# Editing a helical minibinder against a DUF892 family protein

A lone tyrosine was the only aromatic residue at this site on the target, a DUF892 family protein from the Terrabacteria group. It belonged to a mostly helical surface rich in glutamate and aspartate.

Target sequence: MLDNYRDLIDELLGGPSAVRSMADGAGGALSPEALSLVAEMRDRDLAVTDRLQAFMREPDPHLPVLATAGAAVPGETAELLAGMDQARGDLVSLLMNLALKDWERTATHDVDGEITLADEVERHVEFDENHLSRLRAVVAGGSG

Starting binder sequence: SKAEVYQRIILELRALLKVAKKELIEAGGATPEDIAELEEVVLKFIAFTKDKRREAKREEKRQ

The predicted pose of the binder on its target:
């Protein structure tokens, strides 16, 4: 296992349990607004996984700007949480198999110029943190 | 800001690594293993510095 960047991986590993804890605190069902936030997190996990695979497939790939939001698919809380578990698990599994040199693979981003795989993951961790914060606020406001 | 300082350090370390590897190869005598050892140390320092940059960004958000 790569000791460097472990904090980023640990942050991502903690996400699904944090979401489940919030869902449990809300009585087992998330509001439509909360479901939309979780769906965005899942969809972002899928998109980032695809992007990281591009880093691994070729030197210096060209990276488009990621979509800011996907449409939430209506569904049950349990099904959405299971989907997030799967998407996050796949992403973390990919990350845990990377060597240190892989984290520093470069790509050309349409807006940011030259970035590394590690930069992409750090940006995703920031996205995830912001979504968890918003989810906490929605659940707290809805549960009162 | 501290985060901007750490970002500048990261860029300098990347530039240094590229130059140092090139000069070691051109000077001769450095084995592939010597170069790999240098790269690993610098990449670890870059990773550490990115962690400090992340912490600095978190501090800025709390202020």
């Amino acid at each position: 296992m790569l000791d460097n960047y472990r904090d980023l991986i640990d942050e991502l590993l903690g996400g699904p349990s944090a979401v489940r804890s919030m869902a449990d605190g809300a009585g087992g069902a998330l509001s439509p607004e909360a479901l939309s936030l979780v769906a965005e997190m899942r969809d972002r996990d899928l998109a980032v996984t695809d992007r990281l695979q591009a880093f691994m497939r070729e030197p210096d790939p060209h990276l488009p700007v990621l979509a800011t939001a996907g449409a939430a698919v209506p569904g049950e809380t349990a099904e959405l949480l299971a989907g997030m578990d799967q998407a996050r698990g796949d992403l973390v599994s990919l990350l845990m198999n990377l060597a240190l040199k892989d984290w520093e693979r470069t790509a050309t981003h349409d807006v940011d110029g030259e970035i590394t795989l590690a930069d992409e993951v750090e940006r995703h961790v920031e996205f995830d943190e912001n979504h968890l914060s918003r989810l906490r606020a929605v659940v707290a406001g809805g549960s009162g | 800001s501290k985060a901007e300082v750490y970002q500048r350090i990261i860029l300098e370390l990347r530039a240094l690594l590229k130059v140092a590897k090139k000069e070691l190869i051109e000077a001769g005598g450095a084995t592939p293993e010597d170069i790999a050892e240098l790269e690993e140390v610098v990449l670890k320092f870059i990773a550490f510095t990115k962690d400090k940059r992340r912490e600095a960004k978190r501090e800025e958000k709390r202020q």

All structures and binding effects here were predicted by computation, and none was measured. Each trial made one edit to the template, meaning the best design up to that point.

## Trial 1: L43A

In the presence of L43A, predicted binding to the target appeared diminished. Leu43, on the binder's second helix, had rested against the target's Leu100, Lys101 and Glu104. The variant could not be placed reliably, but alanine was probably too short to cover that patch. The starting design remained the template.

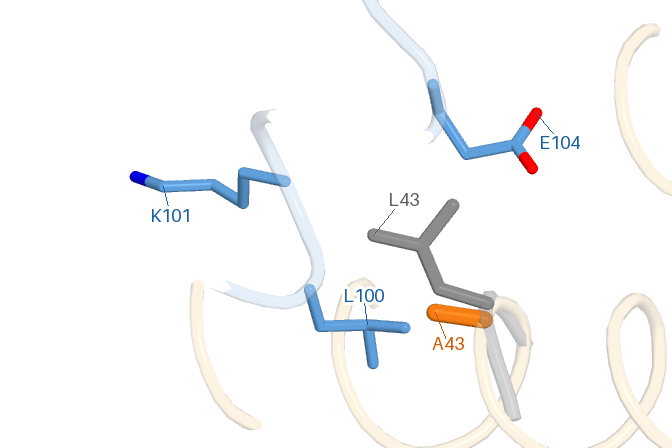
L43A overlaid on the template's pose, with the old side chain in gray, the new one in orange and the target's Leu100, Lys101 and Glu104 in blue. These views use one predicted model apiece and draw its polar contacts as dashes; only those that persist from model to model count as bonds in the text.

## Trial 2: R54H

Following R54H, modelled binding was reduced. The binder's Arg54 had lain against target Leu8 and Glu122 and formed salt bridges with Glu11 and Glu129. Histidine, shorter and mostly neutral, was unlikely to sustain those pairings, though no dependable complex emerged to show this.

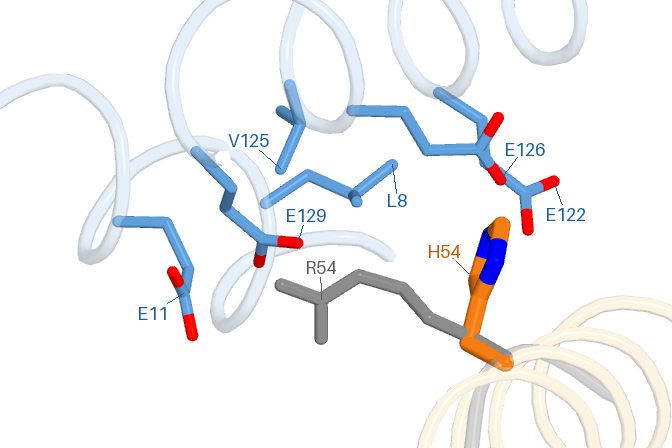
R54H on the template's pose, near target Leu8, Glu11, Glu122 and Glu129.

## Trial 3: R58E

Following R58E, the binder was predicted to bind more weakly. Its Arg58 had paired with the target's Glu11 and Glu129. The variant's placement was uncertain, but reversing the charge presumably turned attraction into repulsion.

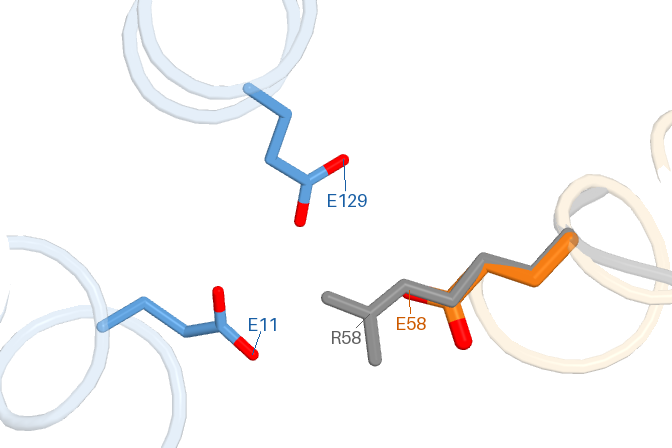
R58E on the template's pose, facing target Glu11 and Glu129.

## Trial 4: A47L

With A47L present, computed binding appeared diminished. The methyl group of binder Ala47 had nestled against target Asn4 and Tyr5. Leucine gave no settled arrangement and may have been too bulky for so close an approach.

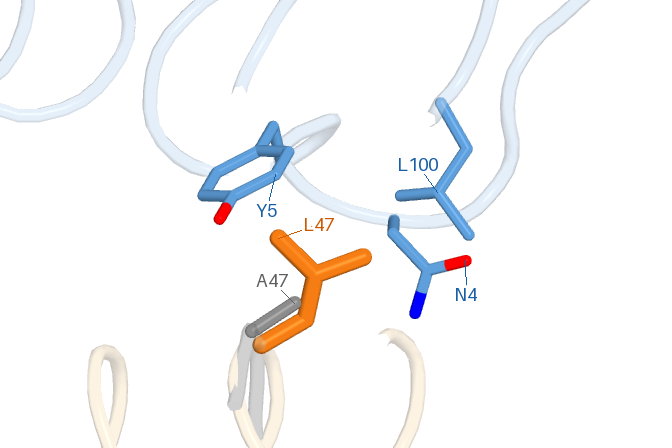
A47L on the template's pose, beside target Asn4, Tyr5 and Leu100.

## Trial 5: E39Q

Following E39Q, predicted binding was reduced. Binder Glu39 had only grazed the target's Lys101, and the variant's position was unresolved, so the contacts explained little. The neutral amide may have given up a longer-range attraction to that lysine.

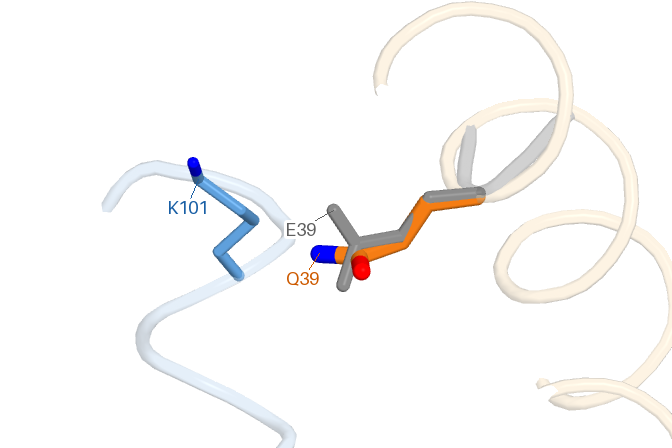
E39Q on the template's pose, near target Lys101.

## Trial 6: R54F

Following R54F, the binder was expected to bind more weakly. Phenylalanine could in principle have covered target Leu8, but could not replace arginine's salt bridges to Glu11 and Glu129. Like histidine, it yielded no trustworthy complex, suggesting that position 54 needed charge and reach. The template was still the starting design.

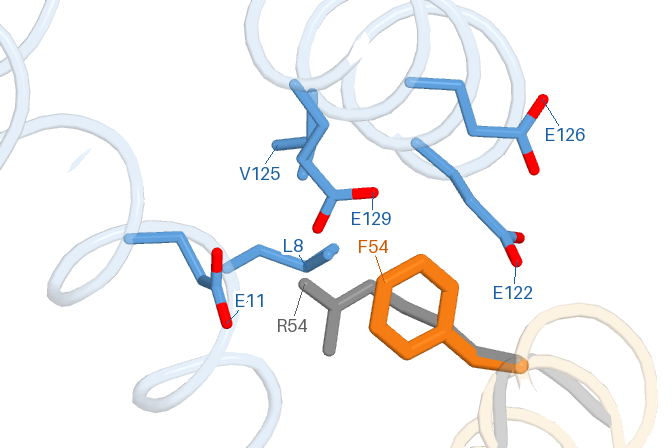
R54F on the template's pose, among target Leu8, Glu11, Glu122 and Glu129.

## Trial 7: K50I

In the presence of K50I, predicted binding appeared greatly enhanced. Binder Lys50 had leaned on target Tyr5, formed salt bridges with Glu104 and Asp119, and hydrogen-bonded to Thr116. Isoleucine kept only the Tyr5 contact. Elsewhere, the binder's Arg14 gained a hydrogen bond to Thr116, its Arg14 and Ile46 settled against Glu104, and its Arg53 lost a salt bridge to Asp119.

Lysine's salt bridges may not have repaid the cost of stripping water from its compact charge, whereas isoleucine could meet the ring without that penalty. The variant became the template.

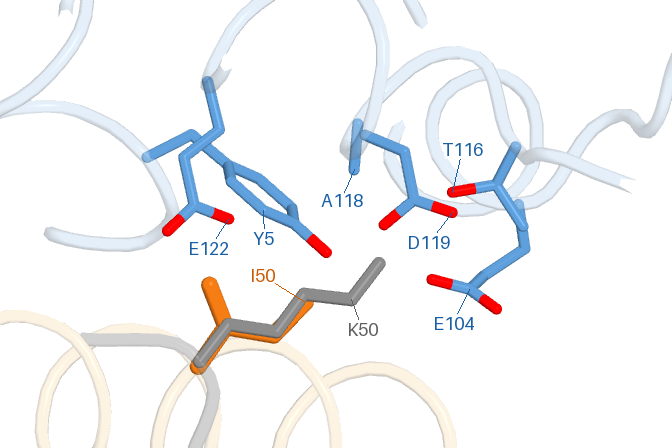
K50I with target Tyr5, Glu104, Thr116 and Asp119.

## Trial 8: L43V

Following L43V, modelled binding was essentially unaltered. Like leucine, valine touched target Leu100, Lys101 and Glu104, so a branched aliphatic group seemed sufficient where alanine had not been. Binder Glu39 moved against Lys101, binder Arg58 traded Glu129 for Asp7, and binder Lys57 lost a salt bridge to Glu122. The template kept Leu43.

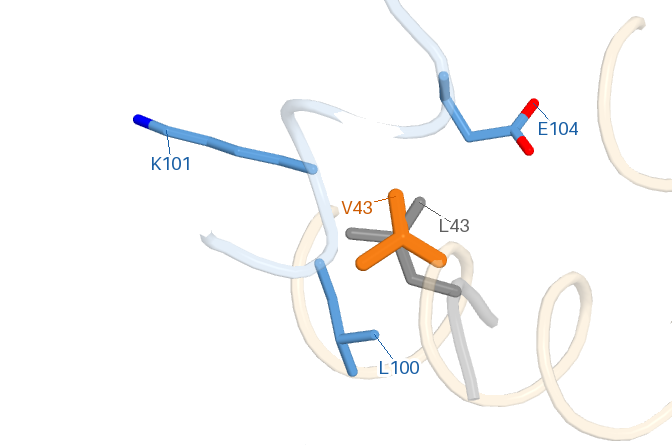
L43V against target Leu100, Lys101 and Glu104.

## Trial 9: A47L

Following A47L, now alongside Ile50, the binder was predicted to bind far more weakly. Alanine's fit against target Asn4 and Tyr5 again gave way to an ill-defined complex. Changing position 50 had apparently made no room for leucine.

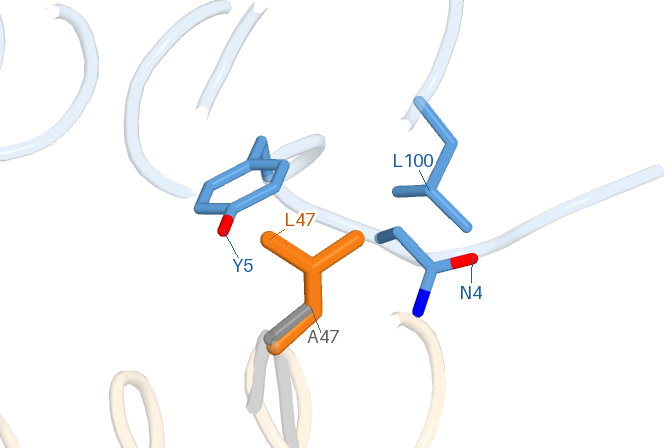
A47L on the template's pose, with target Asn4, Tyr5 and Leu100.

## Trial 10: R14K

In the presence of R14K, computed binding appeared sharply diminished. Arg14, on the binder's first helix, had lain along target Glu104, paired with Glu104 and Asp119, and hydrogen-bonded to Thr116. The lysine variant kept the charge yet could not be positioned with confidence. Arginine's broad guanidinium group, able to donate hydrogen bonds in several directions, probably mattered.

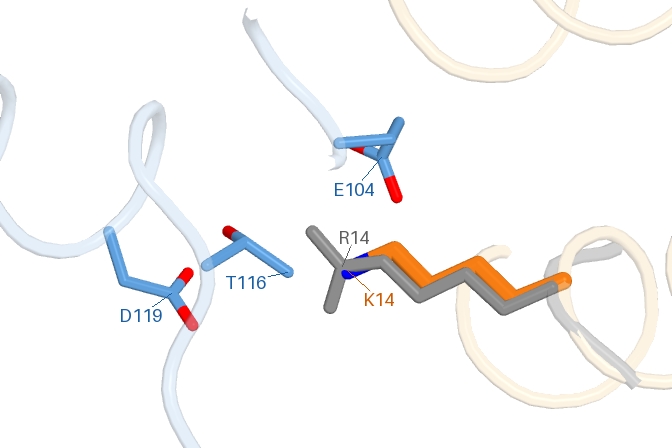
R14K on the template's pose, near target Glu104, Thr116 and Asp119.

## Trial 11: E39F

Following E39F, predicted binding was greatly reduced. Glutamate's marginal contact with target Lys101 did not account for so large an effect, and the variant offered no reliable structure. Lost charge or an awkwardly placed ring could have contributed.

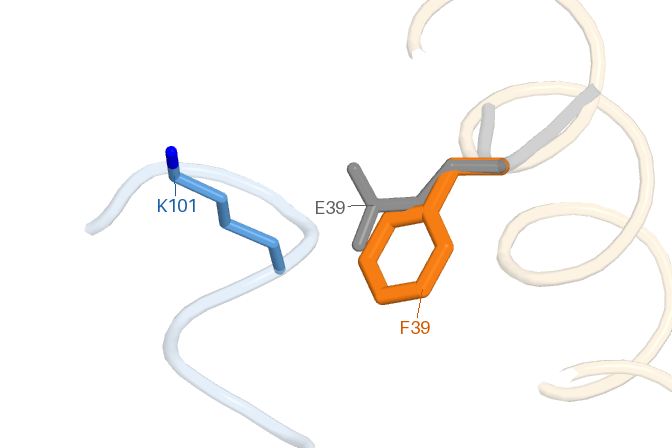
E39F on the template's pose, beside target Lys101.

## Trial 12: I46Q

Following I46Q, the binder was expected to bind much more weakly. Its Ile46 had pressed against target Glu104, and the glutamine variant found no clear placement. Glutamate has a nonpolar stem beneath its charge, which may have suited a hydrocarbon neighbour better than an amide.

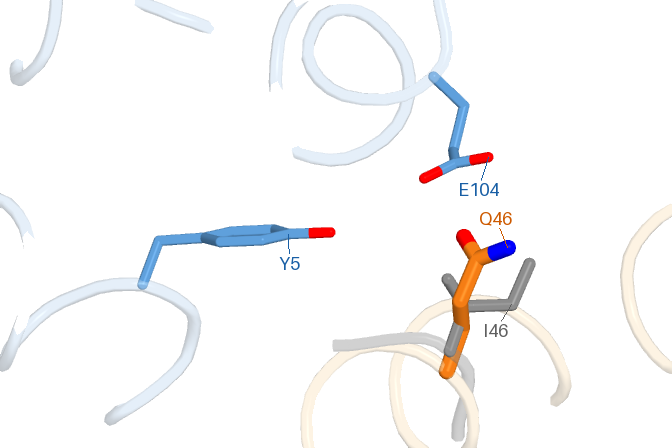
I46Q on the template's pose, near target Tyr5 and Glu104.

## Trial 13: I46A

With I46A present, modelled binding appeared severely diminished. Alanine was nonpolar but probably too short to reach target Glu104 as isoleucine had, although the geometry was uncertain. Together with I46Q, this suggested that position 46 needed both bulk and hydrophobicity.

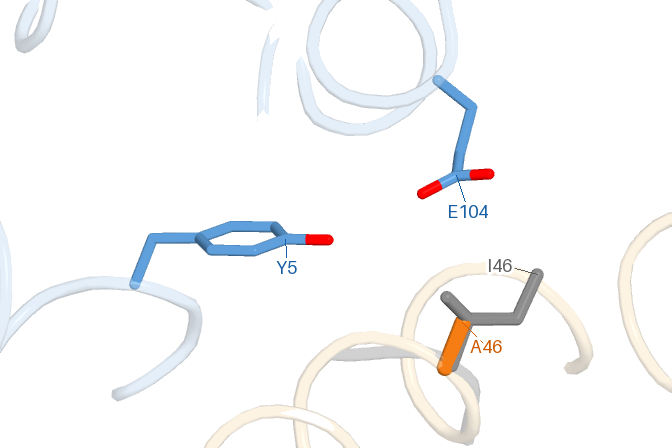
I46A on the template's pose, near target Tyr5 and Glu104.

## Trial 14: E39N

Following E39N, computed binding was greatly reduced. No credible complex emerged, and glutamate's faint contact with target Lys101 again left the size of the loss unexplained. Glutamine, phenylalanine and asparagine all removed the negative charge, making that a plausible common cause.

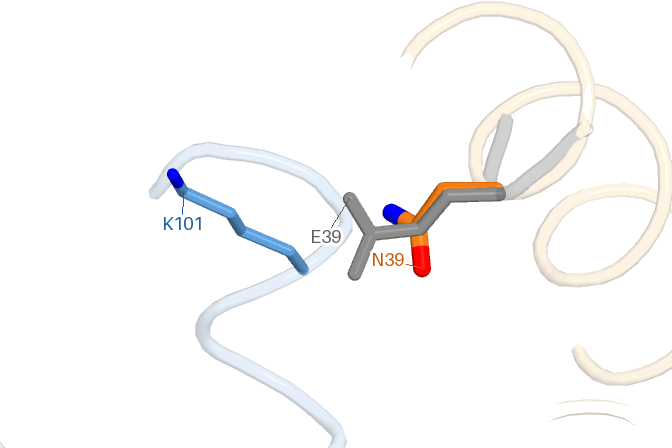
E39N on the template's pose, beside target Lys101.

## Trial 15: R14Y

Following R14Y, the binder was predicted to bind far more weakly. Arginine had engaged target Glu104, Thr116 and Asp119, while the tyrosine variant's binding mode remained unclear. A neutral ring presumably could not replace the salt bridges. The template still carried K50I alone.

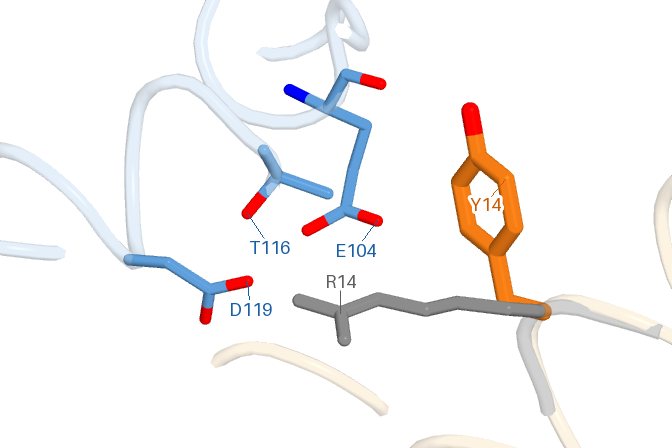
R14Y on the template's pose, near target Glu104, Thr116 and Asp119.

## Trial 16: D51K

In the presence of D51K, predicted binding appeared enhanced. Binder Asp51 had made no lasting contact in the template, though in the starting design it had sat near the like-charged target Asp7. Lysine lay against Asp7 without a salt bridge, so the benefit may have come from packing and a better match of charge.

The binder's Arg53 also regained Asp119, while its Arg14 lost the Glu104 packing and Thr116 hydrogen bond, and its Lys57 lost the Glu122 salt bridge. D51K was carried forward.

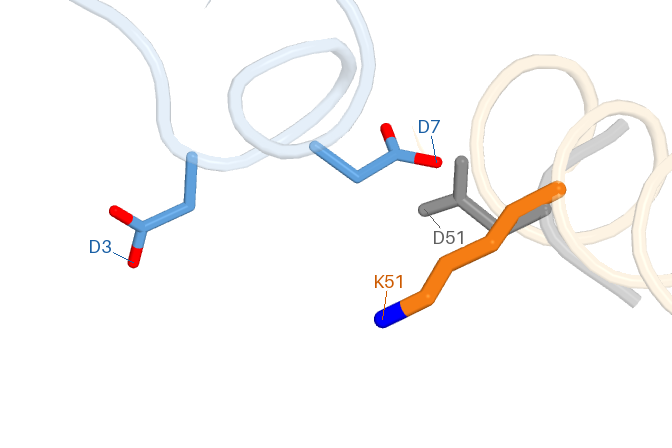
D51K with target Asp3 and Asp7.

## Trial 17: A47T

Following A47T, modelled binding was greatly reduced. Alanine had fitted against target Asn4 and Tyr5, whereas threonine left the complex poorly determined. Even this modest, branched enlargement seemed too much, consistent with the crowding inferred for leucine. Ala47 stayed.

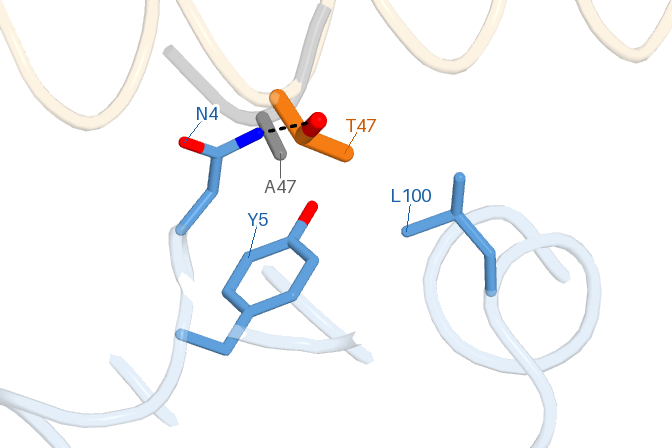
A47T with target Asn4, Tyr5 and Leu100.

## Trial 18: I50R

Following I50R, the binder was predicted to bind more strongly. Arginine kept isoleucine's contact with target Tyr5, reached Ala118, hydrogen-bonded to Thr116 and formed salt bridges with Glu104, Asp119 and Glu122. Binder Arg14 gained a salt bridge to Glu114, binder Lys57 paired with Glu126, and binder Arg54 switched from Glu11 to Glu122.

Charge alone could not explain this, since lysine had fared far worse than isoleucine. Arginine's flat, delocalized headgroup may have tolerated burial beside Tyr5 better while reaching further among the acids. I50R joined the template.

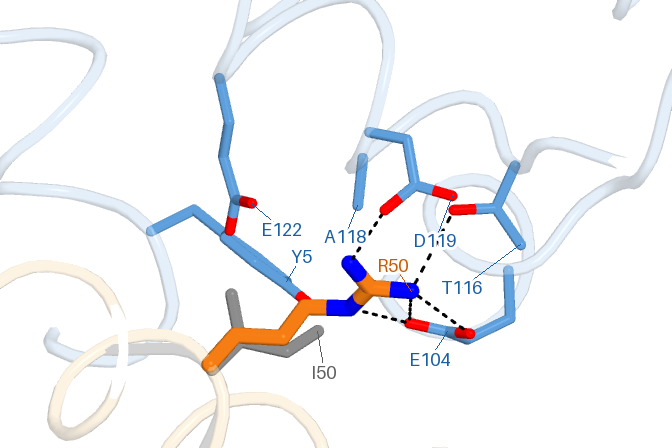
I50R with target Tyr5, Glu104, Thr116, Ala118, Asp119 and Glu122.

## Trial 19: R14Y

With R14Y on this template, computed binding appeared diminished. Tyrosine rested on target Glu104 and hydrogen-bonded to it, but lacked arginine's salt bridges to Glu104 and Glu114. Binder Ile46 and Arg50 lost their packing and salt bridge, respectively, with Glu104, and binder Ala47 lifted from Asn4.

A new salt bridge from binder Glu39 to Lys101 and a hydrogen bond from binder Arg54 to the Asn4 backbone apparently did not compensate. Arg14 was retained.

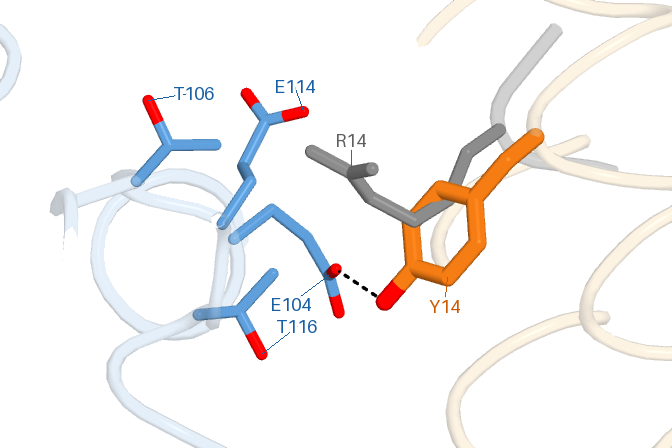
R14Y with target Glu104, Thr106, Glu114 and Thr116.

## The best design and what the predictions favored

The best design came from trial 18 and differed from the start by K50R and D51K. Its predicted binding was far better, and its interface was modelled with confidence.

Final binder sequence: SKAEVYQRIILELRALLKVAKKELIEAGGATPEDIAELEEVVLKFIAFTRKKRREAKREEKRQ

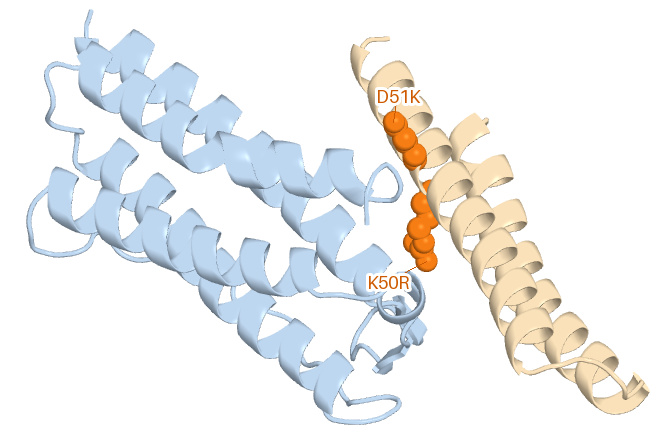
The final complex, with the target in pale blue, the binder in pale orange and the changed side chains, Arg50 and Lys51, as orange spheres.

The predictions favored a positively charged binder face along the target's acids. Binder Arg50 combined packing on Tyr5 with salt bridges, Arg14 paired with target Glu104 and Glu114, and Lys51 met target Asp7. The binder's Arg53, Arg54, Lys57 and Arg58 extended that face, though positions 53 and 57 were never edited. Beside it, the predictions preferred leucine or valine at 43, isoleucine at 46, a small alanine at 47 and, for less evident reasons, glutamate at 39.

They argued against enlarging Ala47, trimming 43 or 46 to alanine, making 46 polar, neutralizing 39 or 54, and placing acids at 51 or 58. Lysine was a poor stand-in for arginine at both 14 and 50, where side-chain shape appeared to matter as well as charge.